The target was the F420-non-reducing hydrogenase iron-sulfur subunit D domain-containing protein from Spirochaetota.

Its sequence: MEESLLIIYCSEGGRKALQKMSSEGFRLPSGVCTFELPCTGRINDVMLMETLQNGVRGIFVAGCREENCKYLDGNKRALRRIKRIKKLLSDAGIEGKHIEMQTFGPDEGKRLYSAINDFAGKVGVS

The starting minibinder: MKLRELVRKLKKALKLFKSLSGEDRELRENTIKELERIAALAESIEDPEDARKLFVMFTFYHAMMKHDFKFKGSDALMREIHQELKAEVKKSAQ

Predicted structure:
């Protein structure tokens, strides 16, 4: 239960990076689940907190690079929100390592794979 | 309460969301797509890892529905599905 990771990705750059990763032969680790959103800017604090409270060990948000974002600065809003949530968790005595966000272009399959595995290592999920 | 009942409830939720009209068309269409993936996985479940994946996916889905959509008519069904998935994961861990 406590070993689950959730990858939340946007339907543009995030999805394309995930597809590129798979086409290059990189496979997601066991225990990783995916969820697609039109834009990661729609993520809010309550969604993330409730997910972590229900047995999800870590949440990785794969957003679009800004020039490819359908919503002008949705990825920037998401990045600021994630930074704030991580600080709130730290202030409450919970390490902010359980949430991470990065942005990806369509060709960055290997970088996405590396980031996911690094994140899994940080939160203690193999 | 078995996987067939879970699939039936997931399809009922899907039918409800498809019948709703709203201002957030893109988010609604996306969440319908993700609920379809969840229902398909539930129909093809083969091992305990699938039950855990369903629980994780549905946990985030439910949190979205409570806070991005004003869908009061579906809350009881969503809570019921979530509780049943939790029980399946707990049962599989034993």
């Amino acid at each position: 239960m406590e070993e689950s990771l959730l990858i939340i990705y946007c339907s543009e750059g995030g999805r394309k990076a995930l597809q590129k990763m798979s086409s290059e032969g990189f496979r997601l680790p066991s225990g990783v689940c995916t969820f697609e959103l039109p834009c990661t800017g729609r993520i809010n604090d309550v969604m993330l907190m409730e997910t972590l409270q229900n047995g999800v060990r870590g949440i990785f948000v794969a957003g679009c690079r800004e020039e490819n974002c359908k919503y002008l600065d949705g990825n920037k809003r998401a990045l600021r929100r994630i930074k704030r949530i991580k600080k709130l968790l730290s202030d409450a005595g919970i390490e902010g390592k359980h949430i991470e966000m990065q942005t990806f272009g369509p060709d960055e399959g290997k970088r996405l794979y590396s980031a996911i595995n690094d994140f899994a290592g940080k939160v203690g999920v193999s | 309460m078995k996987l067939r009942e879970l699939v039936r409830k997931l399809k009922k939720a899907l039918k409800l969301f498809k019948s709703l009209s709203g201002e957030d068309r893109e988010l609604r269409e996306n969440t319908i797509k993700e609920l379809e993936r969840i229902a398909a996985l539930a129909e093809s479940i083969e091992d305990p890892e699938d039950a855990r994946k369903l629980f994780v996916m549905f946990t985030f889905y439910h949190a979205m529905m409570k806070h991005d959509f004003k869908f009061k008519g579906s809350d009881a069904l969503m809570r019921e599905i979530h509780q049943e998935l939790k029980a399946e994961v707990k049962k599989s861990a034993q």

All structures and mutational effects described here were predicted by computation, and none was measured.

The first candidate carried I45A, in a binder loop, and came out far ahead of the starting design in the prediction. Neither isoleucine nor alanine kept up any contact with the target. The new packing appeared on helix 3, where binder V56, M57 and T59 met target S4, C33 and T51, respectively. Perhaps the smaller loop residue let that helix settle differently, but the link was indirect. This design became the incumbent.

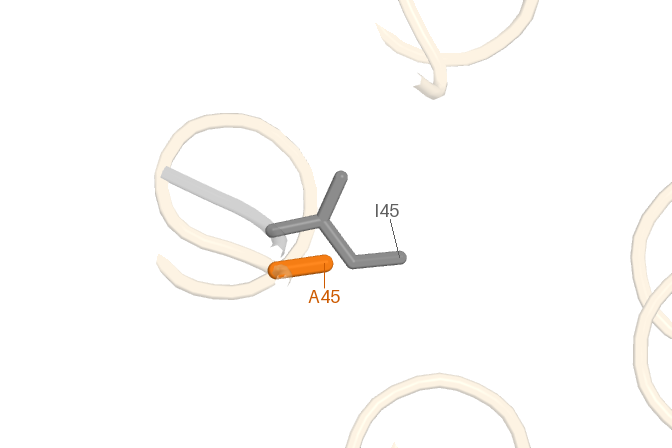
I45A, with the old side chain in gray and the new in orange; target residues, blue in close-ups, are too distant to appear here. Throughout, dashed lines are the polar contacts of just the one model drawn; some don't hold up in repeat predictions, and the text doesn't count them.

Next came E34Y on helix 2 with M64I on helix 3, and predicted affinity fell steeply. In the incumbent, binder E34 lay against target F35 and E36, despite sharing the latter's negative charge, while binder M64 touched target F35 and M47. The mutant could not be placed on the target with confidence, so its contacts cannot tell us whether the bulky ring, the branched isoleucine or both were responsible.

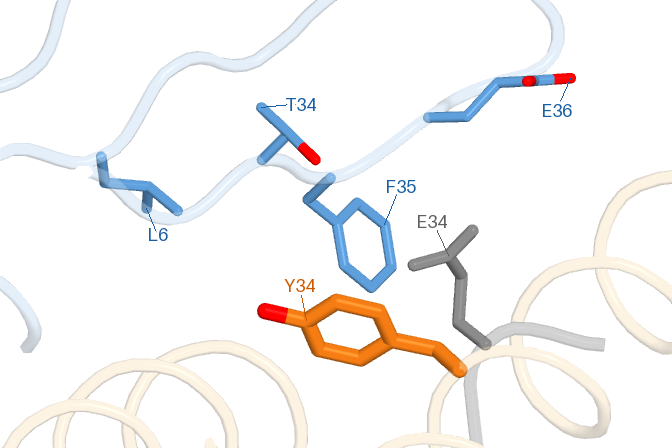
E34Y, shown with target L6, T34, F35 and E36.

A candidate combining N30A on helix 2 with P48A and R52S on helix 3 ranked better. Binder position 30 gave up a hydrogen bond to the backbone of target E36 but stayed against P38. Position 52 only grazed the target's N-terminal end before and after, and position 48 had no lasting contact either way. Alanine suits a helix better than asparagine or proline generally does, which may have helped, although no mutation was tested alone. All three passed into the incumbent.

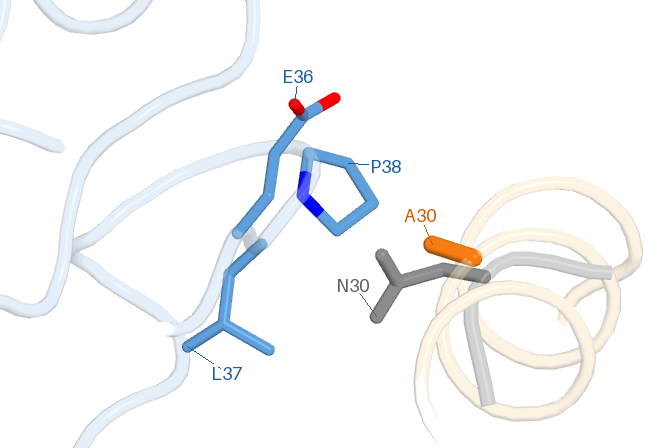
N30A beside target E36, L37 and P38.

F55I, on helix 3, was predicted to diminish binding. The phenylalanine had rested on target M1, whereas isoleucine found no steady partner, and binder V89 lost touch with M1 as well. New packing elsewhere, on target R42, S4 and T51, did not compensate. The shorter, branched side chain may have lacked the ring's reach, and F55 was kept.

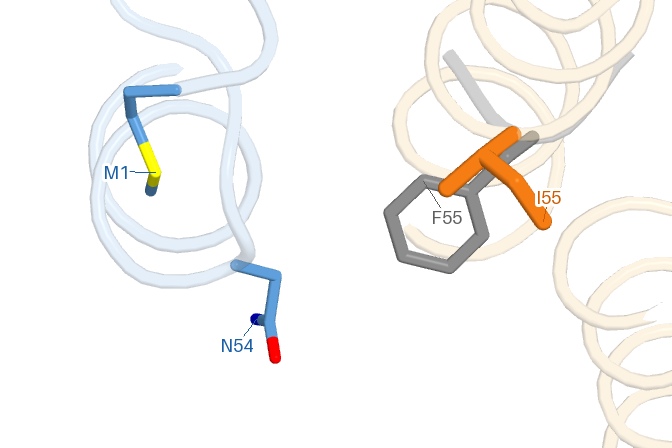
F55I with target M1 and N54.

The pairing of E26L on helix 2 and V56I on helix 3 came out behind in the prediction. Binder E26 had touched target P38 and hydrogen-bonded to Y71, a bond that leucine's side chain cannot make. At binder position 56, isoleucine kept valine's contacts with target L6, C33 and V56 and added S4, but the salt bridge between binder D24 and target R42 disappeared. Either the lost polar contacts or crowding at position 56 could have been the cause.

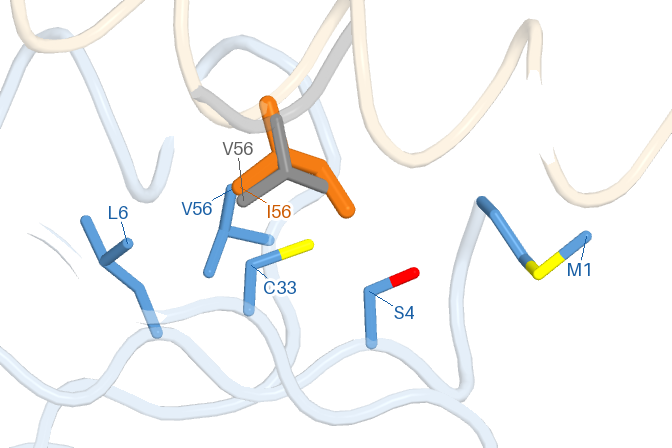
Binder V56I among target M1, S4, L6, C33 and V56.

With V56A and A63M, both on helix 3, predicted affinity rose. Alanine at 56 only brushed the target residues that valine had pressed against, while position 63 went from touching target M47 and E50 to touching E50 and T51. Hydrogen bonds also appeared from binder S52 to the backbone of target E2 and S4, and from binder E34 to the backbone of target E36. One reading is that a smaller residue at 56 let the neighbouring polar groups approach the target. Both mutations were carried forward.

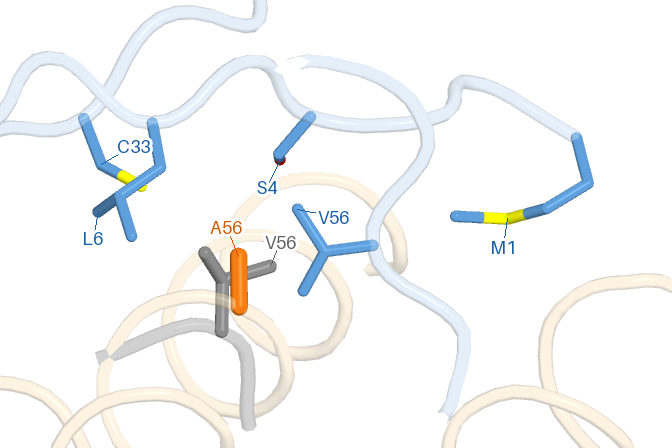
Binder V56A among target M1, S4, L6, C33 and V56.

A93S, near the end of helix 4, ranked level with the new incumbent. Alanine and serine both sat against target M1, and the added hydroxyl found no hydrogen-bonding partner on the target. The alanine stayed.

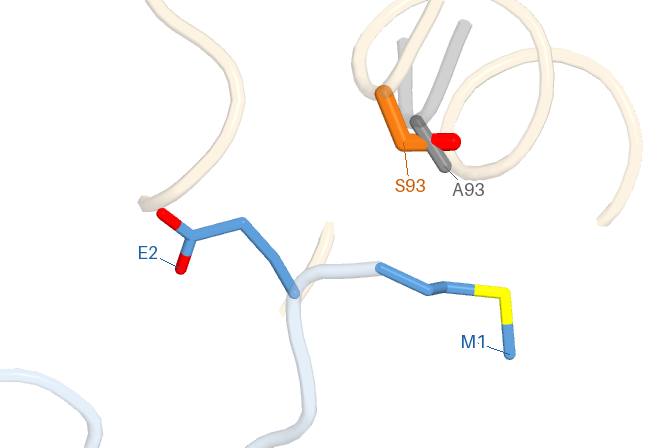
A93S near target M1 and E2.

The next candidate brought together T59E and M63K on helix 3 and H82I on helix 4, and was expected to reduce affinity sharply. Binder T59 had nestled against target T51, N54 and V56; glutamate gained a hydrogen bond to N54 but lost T51. Lysine at 63 also lost T51, and touched target E50 without forming a salt bridge. Position 82 gave up a glancing contact with target N54. Placing charges over this partly nonpolar patch was plausibly costly, though the three effects could not be separated.

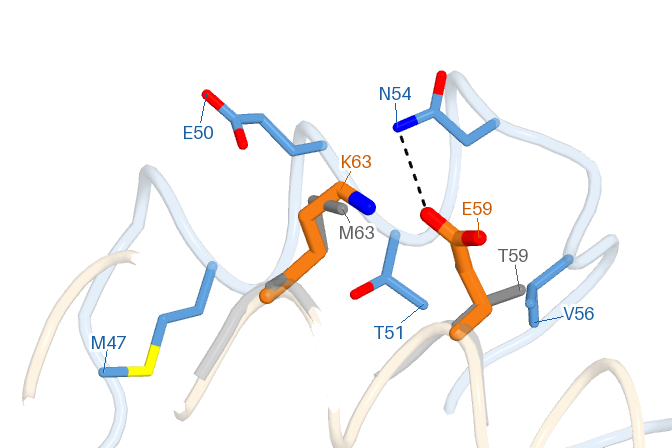
T59E and M63K with target M47, E50, T51, N54 and V56.

Y61L, on helix 3, left predicted affinity essentially unchanged. Leucine leaned on target F35 as tyrosine had, suggesting that this contact needed neither an aromatic ring nor a hydroxyl. With no clear gain, the incumbent kept its tyrosine.

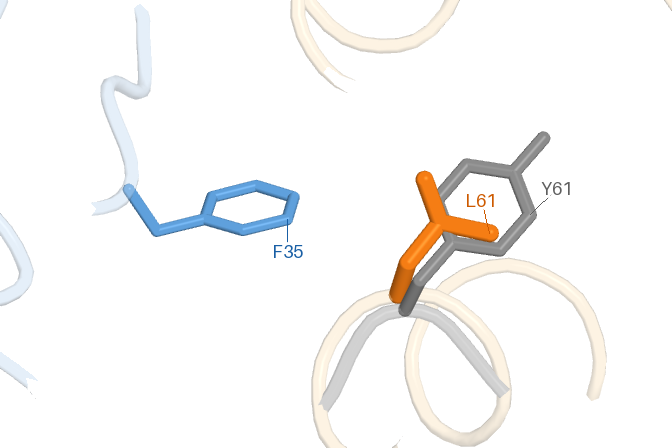
Y61L next to target F35.

When Y61L was combined with M63A, the prediction was again roughly a tie. Leucine still met target F35, and alanine at 63 touched target M47 in place of E50 and T51. Notice that this undid A63M at no evident cost relative to Y61L alone, which pointed to V56A as the likelier source of the earlier gain. The incumbent remained in place.

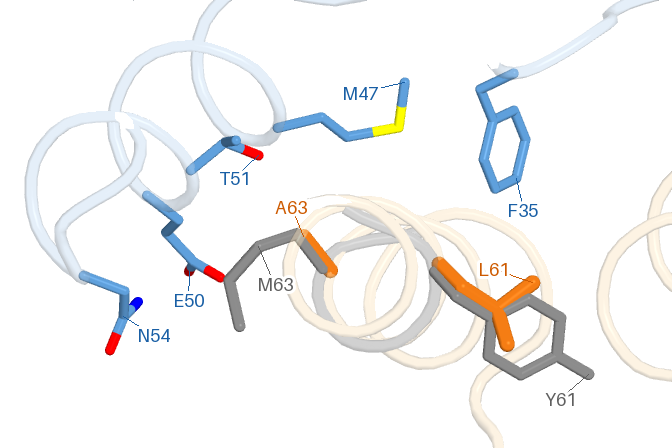
M63A and Y61L with target F35, M47, E50, T51 and N54.

E34L together with M64L ranked far worse. In the incumbent, binder E34 lay along target F35 and E36 and hydrogen-bonded to the E36 backbone, while binder M64 covered target F35 and L37. No reliable bound arrangement emerged for the mutant. Both candidates that changed this pair had now fallen far behind, so at least one of the two positions seemed sensitive, even to substitutions that offered plenty of nonpolar surface.

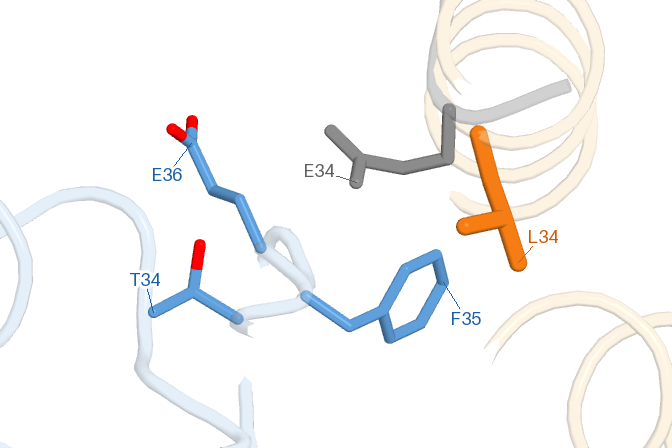
E34L, shown with target T34, F35 and E36.

The single mutation A56E was predicted to diminish binding greatly. Alanine had made only light contact with target S4, L6, C33 and V56. Glutamate pressed on target S4 and V56 and hydrogen-bonded to the backbone of L5 and L6, but binder S52 and E34 lost their bonds to the target backbone, the very ones that had arrived with V56A and A63M. A longer, charged side chain probably crowded this spot and paid a price for shedding water.

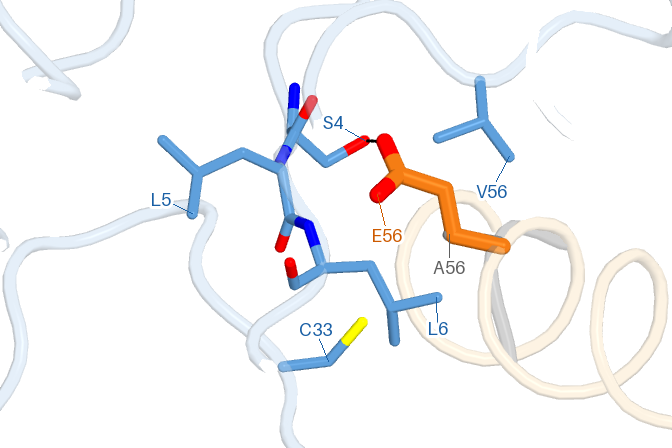
Binder A56E among target S4, L5, L6, C33 and V56.

A candidate with T31S and R37L on helix 2 and Y61A on helix 3 came out behind in the prediction. Binder R37 had hydrogen-bonded to both the backbone and the side chain of target T34, and leucine offered nothing in their place. Position 31 lost a faint contact with target L37, while alanine at 61 still reached target F35. The missing arginine bonds were the most visible explanation, but the two other mutations may have contributed.

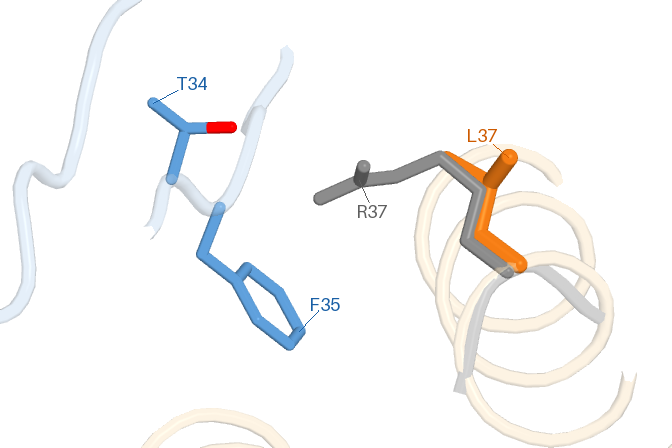
R37L with target T34 and F35.

K86R, on helix 4, made no appreciable difference to predicted binding. Lysine had no persistent partner on the target, whereas arginine reached the backbone of target N54 with a hydrogen bond. Such a bond may simply have replaced one to water, and the mutation was not retained.

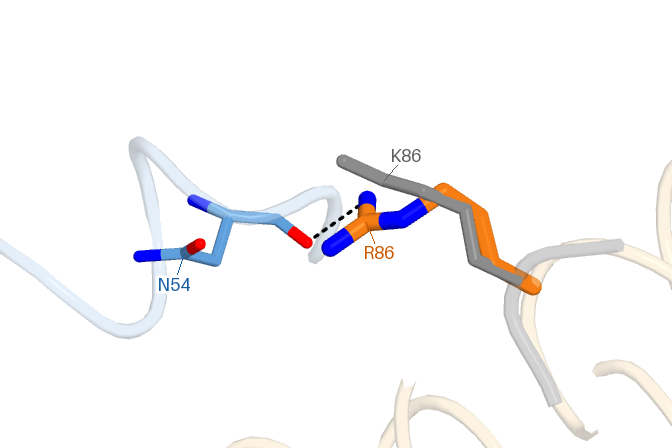
K86R near target N54.

E26L on helix 2, with F55L and D68Q on helix 3, ranked about even with the incumbent. Position 26 stayed on target P38, and position 55 kept target G55 but let go of N54. Position 68 exchanged packing on target M47 for fleeting contacts with R42, N44 and M47. New hydrogen bonds from binder T59 and K86 to target N54 may have offset the lost packing. That E26L was tolerated here hinted that V56I had been the liability in their earlier pairing, though the background differed.

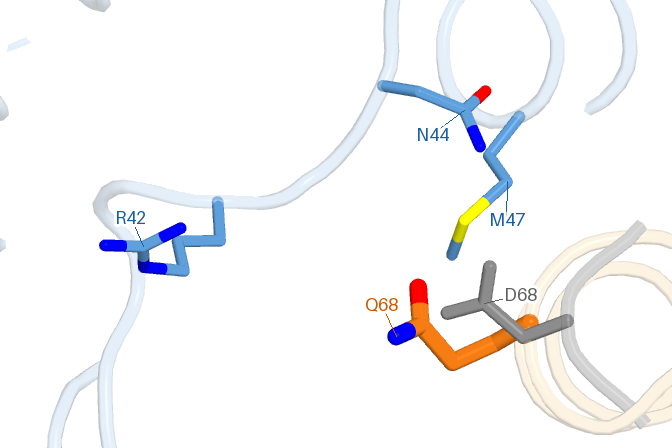
D68Q with target R42, N44 and M47.

Predicted affinity fell with A30L on helix 2 and H67R on helix 3. Leucine at 30 extended its contact from target P38 to E36 and L37, but binder E34 lost its bond to the target backbone. Binder H67 had fitted against target V46, M47 and E50 and hydrogen-bonded to E50; arginine merely skimmed R42, N44 and M47, and formed no salt bridge to E50. Losing the ring's fit, adding bulk at 30, or both could have accounted for the decline.

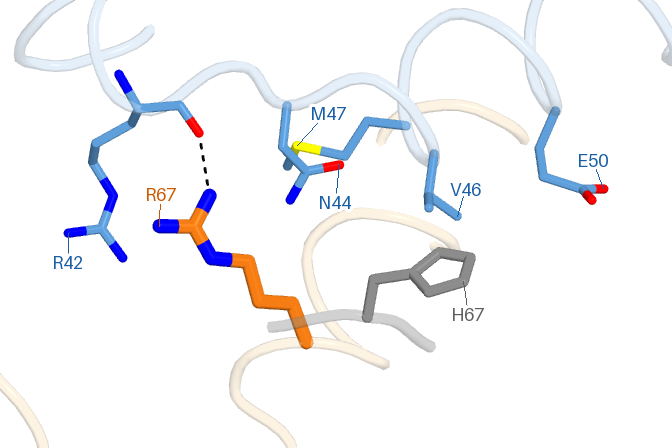
H67R among target R42, N44, V46, M47 and E50.

L27F and E34Q on helix 2, joined by K66R on helix 3, came out on a par with the incumbent in the prediction. Phenylalanine at 27 added target L37 and R42 to the contact with P38, and arginine at 66 preserved the salt bridge to target E50. Elsewhere, binder E49 and S52 lost hydrogen bonds to target S30 and E2. Glutamine at 34 reproduced glutamate's packing and its bond to the target E36 backbone, suggesting that shape and polarity mattered more there than charge.

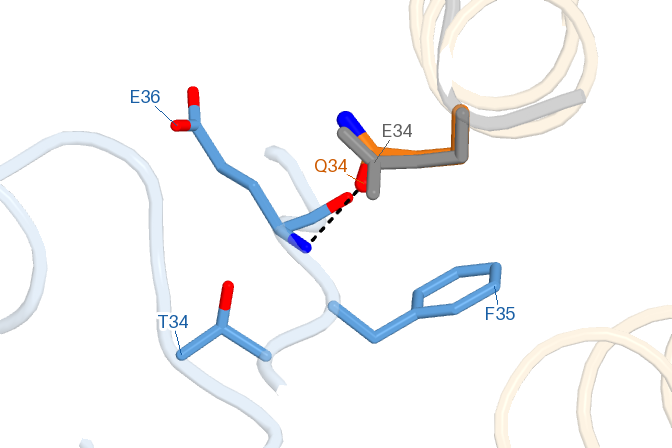
E34Q beside target T34, F35 and E36.

The best design overall was therefore the incumbent carrying N30A, I45A, P48A, R52S, V56A and A63M, which ranked far better than the start and had a confidently predicted interface.

Its sequence: MKLRELVRKLKKALKLFKSLSGEDRELREATIKELERIAALAESAEDAEDASKLFAMFTFYHMMMKHDFKFKGSDALMREIHQELKAEVKKSAQ

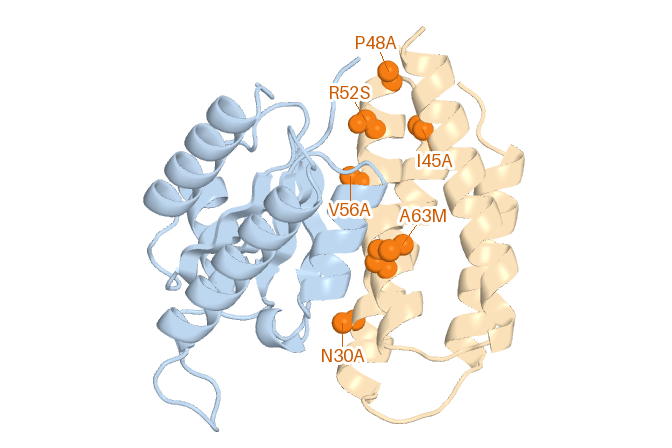
The whole final complex, with the target in pale blue, the binder in pale orange and the side chains that differ from the start as orange spheres.

So what did this target want from a binder? The predictions favored a largely nonpolar face on helix 3. At its centre, binder F60, which was never varied, met target L6, I8, F35, L37, I43 and T51. Around it lay methionine at 64, tyrosine or leucine at 61, and uncharged residues at 59 and 63, where threonine served at the first and methionine or alanine at the second. Small side chains did best at binder position 56 and, away from the interface, at 45, where alanine alone brought a large predicted gain.

Around that face, the favored designs kept polar partners on the binder: glutamate or glutamine at 34 for the target E36 backbone, arginine at 37 for target T34, serine at 52 for the target's N-terminal backbone, and lysine or arginine at 66 with histidine at 67 for target E50. The predictions argued most directly against glutamate at 56 and isoleucine at 55. With less certainty, because the mutations came in groups, they also disfavored charges at 59 and 63, extra bulk at 30 or 56, the loss of R37 or H67, and a hydrophobic residue at 34 combined with replacement of M64.